User: My target is a tetratricopeptide repeat protein: MNYQLSPYHRHFLFPTWIRRIRARKIIRLANQARDARQWSLATENFHEALKQVPHRYDLWVQYGHALKESGLIIDAELSYRIALHGNPECADTYLQLGHVLKLQNRLAEAKAAYQEASRLDPNLSKNI

My starting nanobody, numbered sequentially like the target, is: QVQLQESGGGLVQAGGSLRLSCAASGSTSSIRVTDWDRQAPGKQRELVATINRGGLFLYADSVKGRFTISRDNAKNTVYLQMNSLKPEDTAVYYCNARGSGPGFNTRSYWGQGTQVTVSS

The predicted pose of the binder on its target:
Amino acid sequence: MNYQLSPYHRHFLFPTWIRRIRARKIIRLANQARDARQWSLATENFHEALKQVPHRYDLWVQYGHALKESGLIIDAELSYRIALHGNPECADTYLQLGHVLKLQNRLAEAKAAYQEASRLDPNLSKNI
Amino acid sequence: QVQLQESGGGLVQAGGSLRLSCAASGSTSSIRVTDWDRQAPGKQRELVATINRGGLFLYADSVKGRFTISRDNAKNTVYLQMNSLKPEDTAVYYCNARGSGPGFNTRSYWGQGTQVTVSS
């Protein structure tokens, strides 16, 4: 039916060790594009990398950043939520979720995300 | 403008399966993300599953491993395959299409909902 990318649904063509090898170069390209502020290219490469290594929740955060910078704030929200699903104790990711919810004018939900960020890291609340 | 039509709900015994459909029409190219939410009697609406245009998805913990969200781009339709249904899955299920407006503005469109009832 449709192609699907998710930590919960895995239709992999290659073994894990091959997928890790393929992902290394793609991640390097994604990071280079990000550092050069080429956000559209960064999102494409992070997406391709995550097809190979969807358990890399740190990359879901980076993908979220690139999506947000590309103006795709709804997509960025989803990427941050996937990251939090795998790493639920990351205060910075809750902060970023709050920011993209605020950009969507979803202020009550943004407040809840900011509160969770502050609960996880009290020093973070000083910068909200 | 986007219009959503949910279908596929009904009455099913515990352990059974249903497939919900959310067919979108109108300005569907603006849709970035489609959610399935549910609301049981006396409870707050909760997110069940989300899928974006690129095929990224997320599930609520209560349904992971049992539900699968998917999309058919040619039909502008999002599906929720619900397997191993439990009485606690009983709810009205809503699809919600979210898209970009001008600038960072967003638009949200809701279907009217479809009832799913799971008997023990």

Advisor: The structures and outcomes discussed here are computed by a structural model, so they are plausible predictions that no measurement has verified.

User: The first mutant has R to H at position 32 in CDR1, plus S to R at position 100 and F to Y at position 104 in CDR3. Binder R32 touches target I74 and forms a salt bridge with D75. Binder S100 has no stable contact, and F104 rests on target G71 and I73. Would ordering this be expected to give me a better binder?

Advisor: No, a far worse one is predicted, so the starting design remains the reference. The model finds no reliable binding position. Losing the salt bridge may contribute, but the three edits cannot be separated.

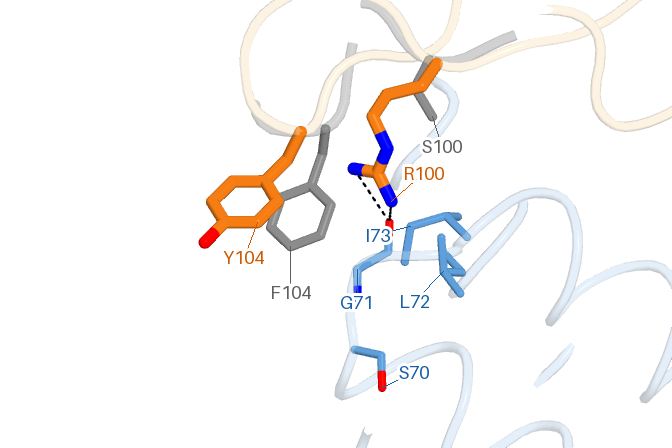
F to Y at position 104 and S to R at position 100 near target G71 and I73, with old side chains gray, new ones orange and target residues blue. These views use one predicted model apiece and draw its polar contacts as dashes; the text counts only contacts that most of the models share.

User: Is S to Q at position 100 alone, replacing that unengaged serine, better, worse or the same?

Advisor: Far better in the prediction, and it becomes the reference. Binder Q100 hydrogen bonds to the backbone of target G71 and I73, while binder T106 gains contact with target I73. Glutamine's longer side chain probably carries its amide to backbone groups that serine cannot reach.

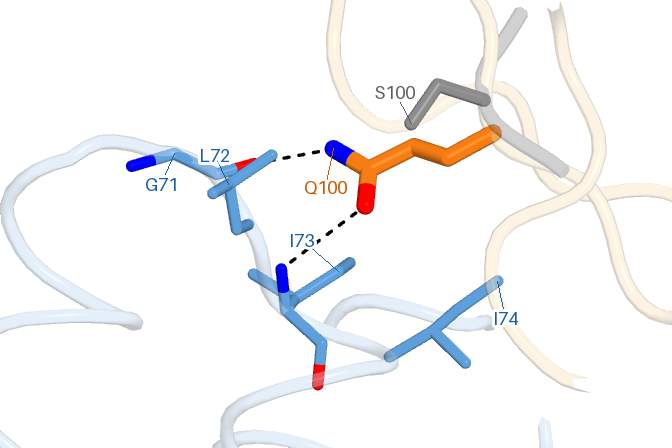
S to Q at position 100, beside target G71, L72, I73 and I74.

User: Take G to L at position 54 in CDR2 with F to L at position 104. Binder G54 grazes target H47, and binder F104 now touches target G71, I73 and L103. Is this mutant predicted to bind less well than the reference?

Advisor: No, better binding is predicted, and both edits join the reference. Binder L54 lies against target H47, while binder L104 keeps target G71 and I73 but gives up L103. Added packing at position 54 may help, though neither edit is tested alone.

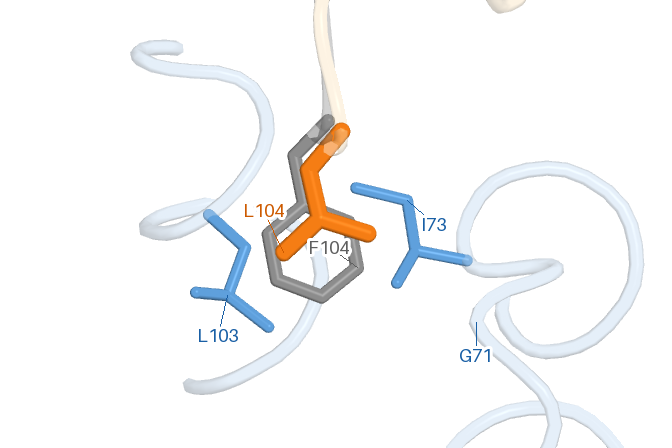
F to L at position 104, beside target G71, I73 and L103.

User: How would you categorise L to D at position 56, R to E at position 98 and T to P at position 106 together? Binder L56 touches target Y8, H47, W60 and Y63. Binder R98 touches target I74 and pairs with E77, near the target's positive R106. Binder T106 touches target I73 and I74.

Advisor: Strongly affinity-reducing, by prediction, so the reference stands. No dependable complex emerges. Plausible costs include a charge among aromatic rings, repulsion from target E77 and a proline constraining CDR3, but their shares are unknown.

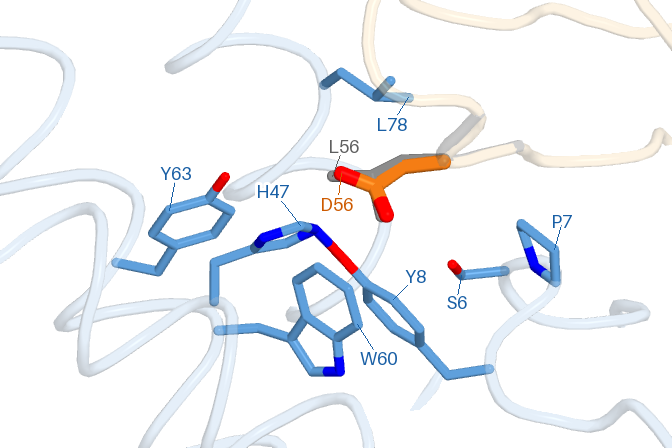
L to D at position 56, overlaid on the reference pose, near target Y8, H47, W60 and Y63.

User: What's the likely effect of G to A at position 99, where CDR3 just brushes target I74?

Advisor: Likely no real change, and the reference keeps glycine. Alanine also only skims target I74, so its methyl group seems to fit without adding anything useful.

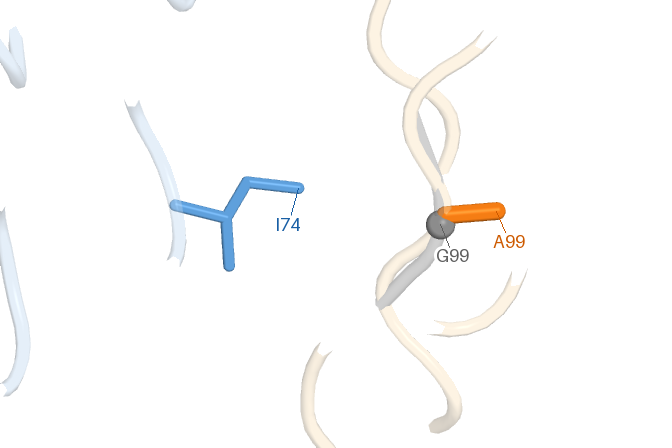
G to A at position 99, beside target I74.

User: Evaluate Q to S at position 100, where the glutamine bonds to the backbone of target G71 and I73: is it predicted to be a better binder, worse or equivalent?

Advisor: A far worse binder is predicted, so the reference keeps Q100. Serine makes no lasting contact, and binder L104 and T106 both lose target I73. New contacts near the target's N terminus do not compensate. This reversal suggests that glutamine also helps seat the surrounding loop.

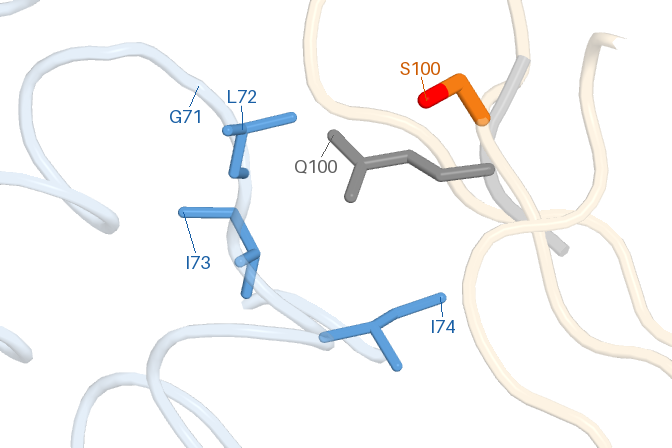
Q to S at position 100, beside target G71, L72, I73 and I74.

User: In CDR2, binder N52 hydrogen bonds to target D75 and touches L78. Would ordering N to D at position 52 be expected to give me a better binder?

Advisor: No, a worse one is expected, and the reference is unchanged. Binder D52 still touches target L78 but loses the hydrogen bond. Aspartate has nearly the same shape, so the likely problem is replacing an amide donor with a negative charge beside target D75.

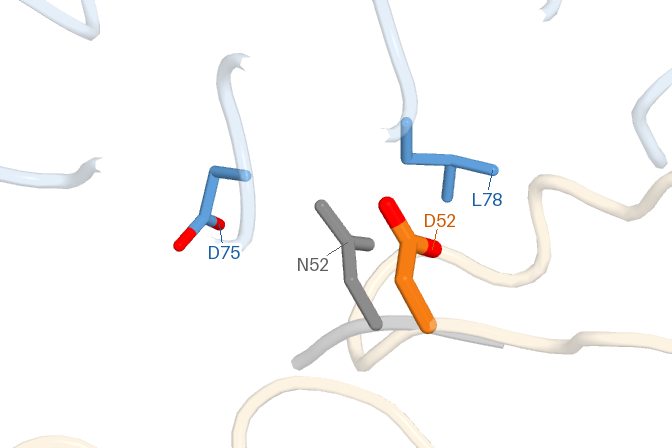
N to D at position 52, beside target D75 and L78.

User: Consider L to H at position 56 with L to A at position 104. Binder L56 contacts target Y8, H47, W60 and Y63, and binder L104 contacts target G71 and I73. Is this mutant better, worse or the same?

Advisor: About the same in the model, so neither edit is kept. Binder H56 loses target Y8, retains the others and adds a hydrogen bond to H47. Binder A104 hardly reaches target I73 and L103. Both edits may be tolerated, or a gain may cancel a loss.

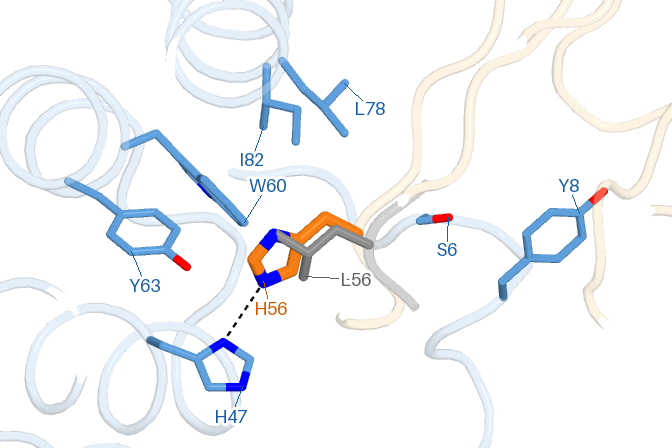
L to H at position 56, near target Y8, H47, W60 and Y63.

User: Q to W at position 100 replaces the side chain bonded to target G71 and I73. Would this mutant be expected to bind less well than the reference?

Advisor: Yes, it is predicted to bind much less well, and the reference stays. Binder W100 leans on target L72 without the backbone bonds, and binder L104 and T106 again lose target I73. Bulk apparently cannot substitute for a well-placed amide.

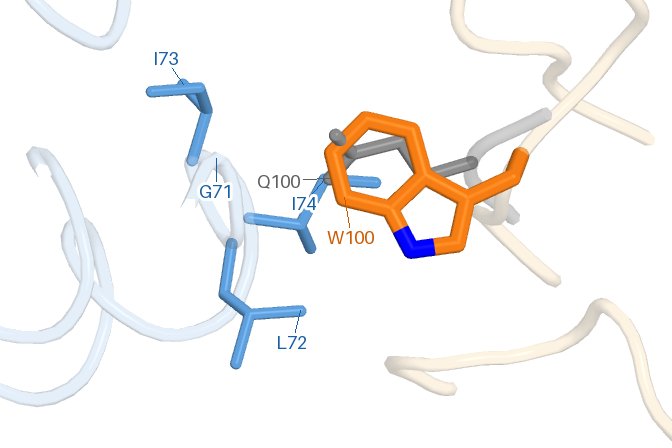
Q to W at position 100, beside target G71, L72, I73 and I74.

User: Categorise this mutant: L to P at position 56, F to T at position 57 and G to Y at position 101. Binder L56 meets target Y8, H47, W60 and Y63, binder F57 meets target Q4, S6 and P7, and binder G101 has no consistent partner.

Advisor: Affinity-enhancing, by prediction, and all three edits enter the reference. Binder P56 keeps only target W60, binder T57 hydrogen bonds to the backbone of target L5, and binder Y101 finds no regular contact. Binder Q100 adds packing against target L72 and a bond to the I74 backbone, although binder N52 and L54 lose their packing. The new backbone bonds may outweigh those losses, but no single edit can be credited.

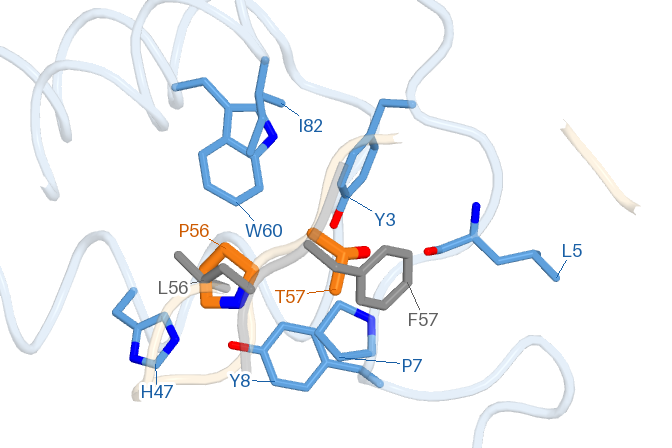
L to P at position 56 and F to T at position 57, near target L5, P7, Y8 and W60.

User: What's the likely effect of G to Y at position 55 with Y to D at position 59? Binder G55 only grazes target P7, as binder Y59 does target M1 and L5.

Advisor: Likely a large loss in predicted binding, so the reference holds. Binder Y55 contacts target H47, W60, Y63, D75 and L78, hydrogen bonding to Y63 and D75, while binder D59 brushes target N2. However, binder N52 loses its bond to target D75, and binder R32 its packing there. The tyrosine may displace more valuable interactions, though the other edit could also hurt.

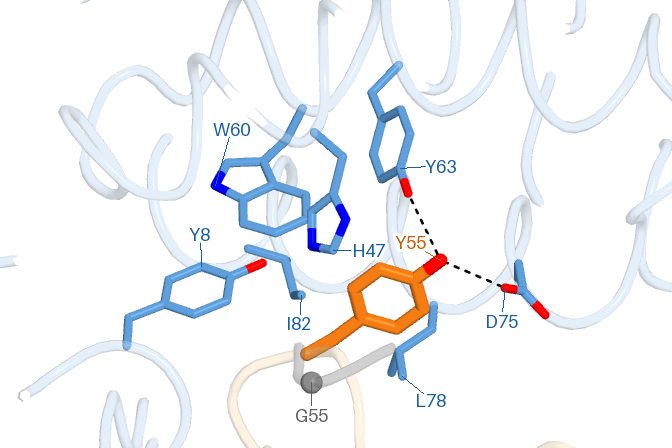
G to Y at position 55, near target H47, W60, Y63, D75 and L78.

User: Evaluate V to W at position 33 with G to L at position 99. Binder V33 sits against target I74, which binder G99 scarcely reaches.

Advisor: A far worse binder is predicted, and the reference is retained. The nanobody shifts, with W33 against target E77, L78 and R81, and binder L99 still only grazing target I74. The bond from binder N52 to target D75 disappears. The added bulk probably forces this rearrangement, but either edit could be responsible.

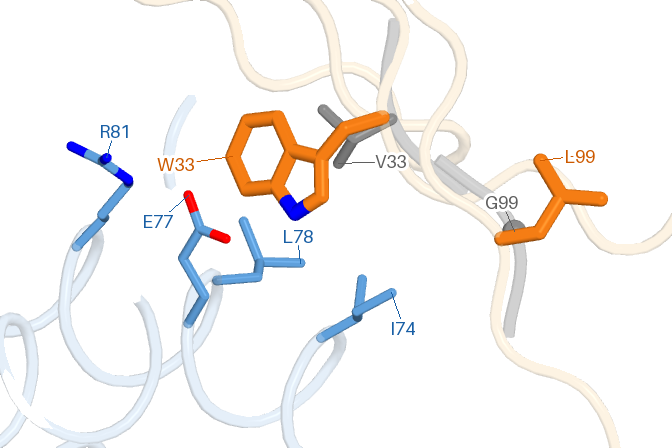
V to W at position 33 and G to L at position 99, with the reference overlaid on the new pose, near target I74, E77, L78 and R81.

User: Binder L54 now lightly touches target H47, Y63 and D75, and binder T57 bonds to target L5. Would ordering L to F at position 54 with T to Y at position 57 be expected to give me a better binder?

Advisor: No, a worse one is predicted, so both are left out. Binder F54 rests on target H47, and binder Y57 on target S6. These contacts may not repay the lost bond to the target's L5 backbone, although the edits are not tested separately.

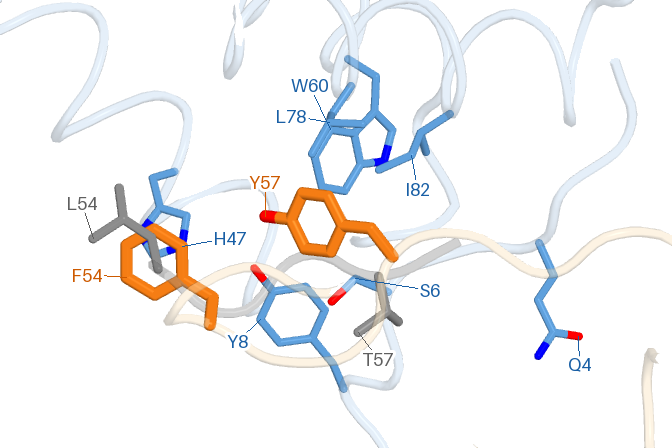
T to Y at position 57 and L to F at position 54, near target S6, Y8 and H47.

User: Binder R32 and R98 both touch target I74 and form salt bridges with target D75 and E77, respectively. Is R to N at position 32 with R to M at position 98 better, worse or the same?

Advisor: Far worse, as modelled, leaving the reference in place. The mutant cannot be positioned with confidence. Neither replacement is charged, so losing both salt bridges is a reasonable explanation.

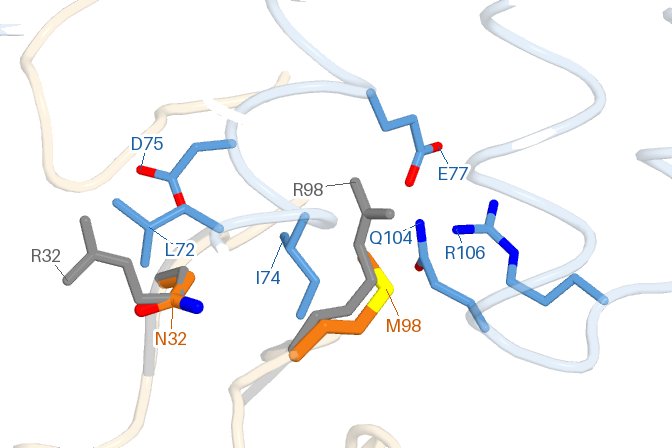
R to M at position 98 and R to N at position 32, overlaid on the reference pose, near target I74, D75, E77 and R106.

User: Take G to I at position 55 alone, where the glycine skims target P7. Is this mutant expected to bind less well than the reference?

Advisor: Yes, it is predicted to bind less well, and the reference keeps G55. Binder I55 reaches target Y63, L78 and S79, but binder L58 loses target L78 and R81, and binder R32 loses its packing against target D75. As with tyrosine, a large side chain here seems to disturb its neighbours.

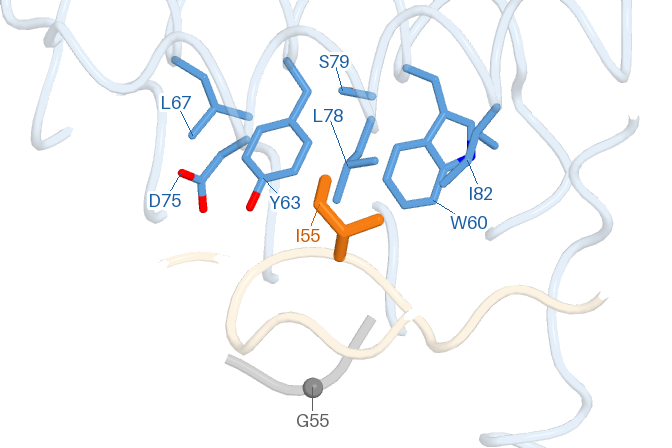
G to I at position 55, with the reference overlaid on the new pose, near target Y63, D75, L78 and S79.

User: Categorise V to Q at position 33, where the valine contacts target I74.

Advisor: Affinity-neutral in the prediction, so the reference keeps valine. Binder Q33 retains target I74 and adds L78, while binder Q100 loses its contact with target L72 and its bond to I74. The gains and losses may balance.

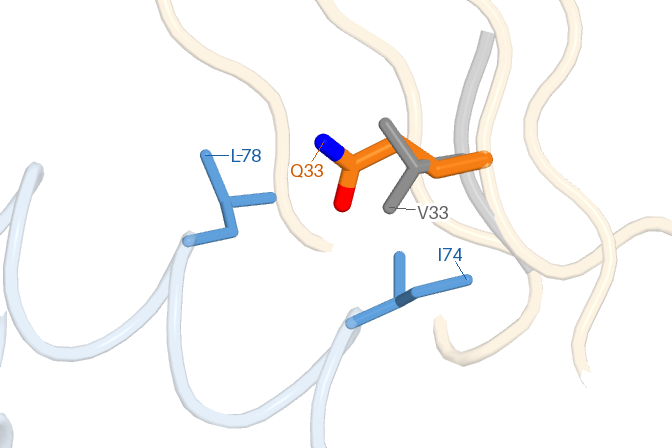
V to Q at position 33, beside target I74 and L78.

User: Which design is best overall?

Advisor: The current reference, which is predicted to bind far better than the start. It carries G to L at position 54, L to P at position 56, F to T at position 57, S to Q at position 100, G to Y at position 101 and F to L at position 104.

Its sequence is: QVQLQESGGGLVQAGGSLRLSCAASGSTSSIRVTDWDRQAPGKQRELVATINRLGPTLYADSVKGRFTISRDNAKNTVYLQMNSLKPEDTAVYYCNARGQYPGLNTRSYWGQGTQVTVSS

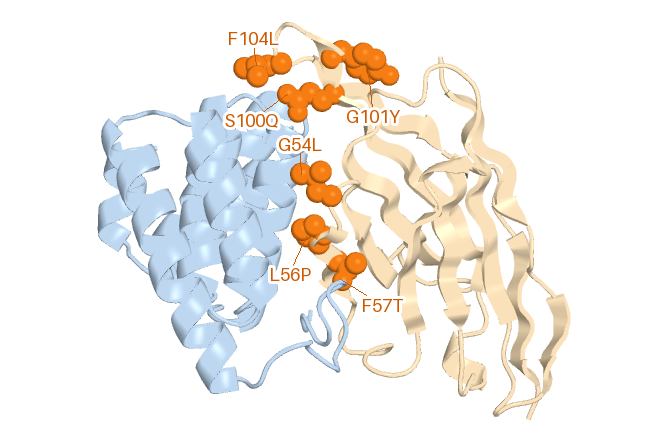
The whole final complex, with the target pale blue, the binder pale orange and side chains that differ from the start as orange spheres.

User: What does this target want from a binder?

Advisor: The predictions most clearly favor two binder amides, each supported by single edits: Q100 for the backbone of target G71, I73 and I74, and N52 for target D75. Combined edits suggest keeping positive R32 and R98 on the binder opposite target D75 and E77, and a small polar T57 by the target's L5 backbone.

Around these, the model favors moderately sized packing residues. Binder V33, L104 and T106 together cover target G71, I73 and I74, binder P56 meets target W60, and binder L58 lies between the target's N terminus and its helix at L78 to H85.

The predictions argue against serine or tryptophan at binder position 100, a negative charge at 52 and bulk at 55. Extra contacts are not expected to help when they come at the cost of the key hydrogen bonds.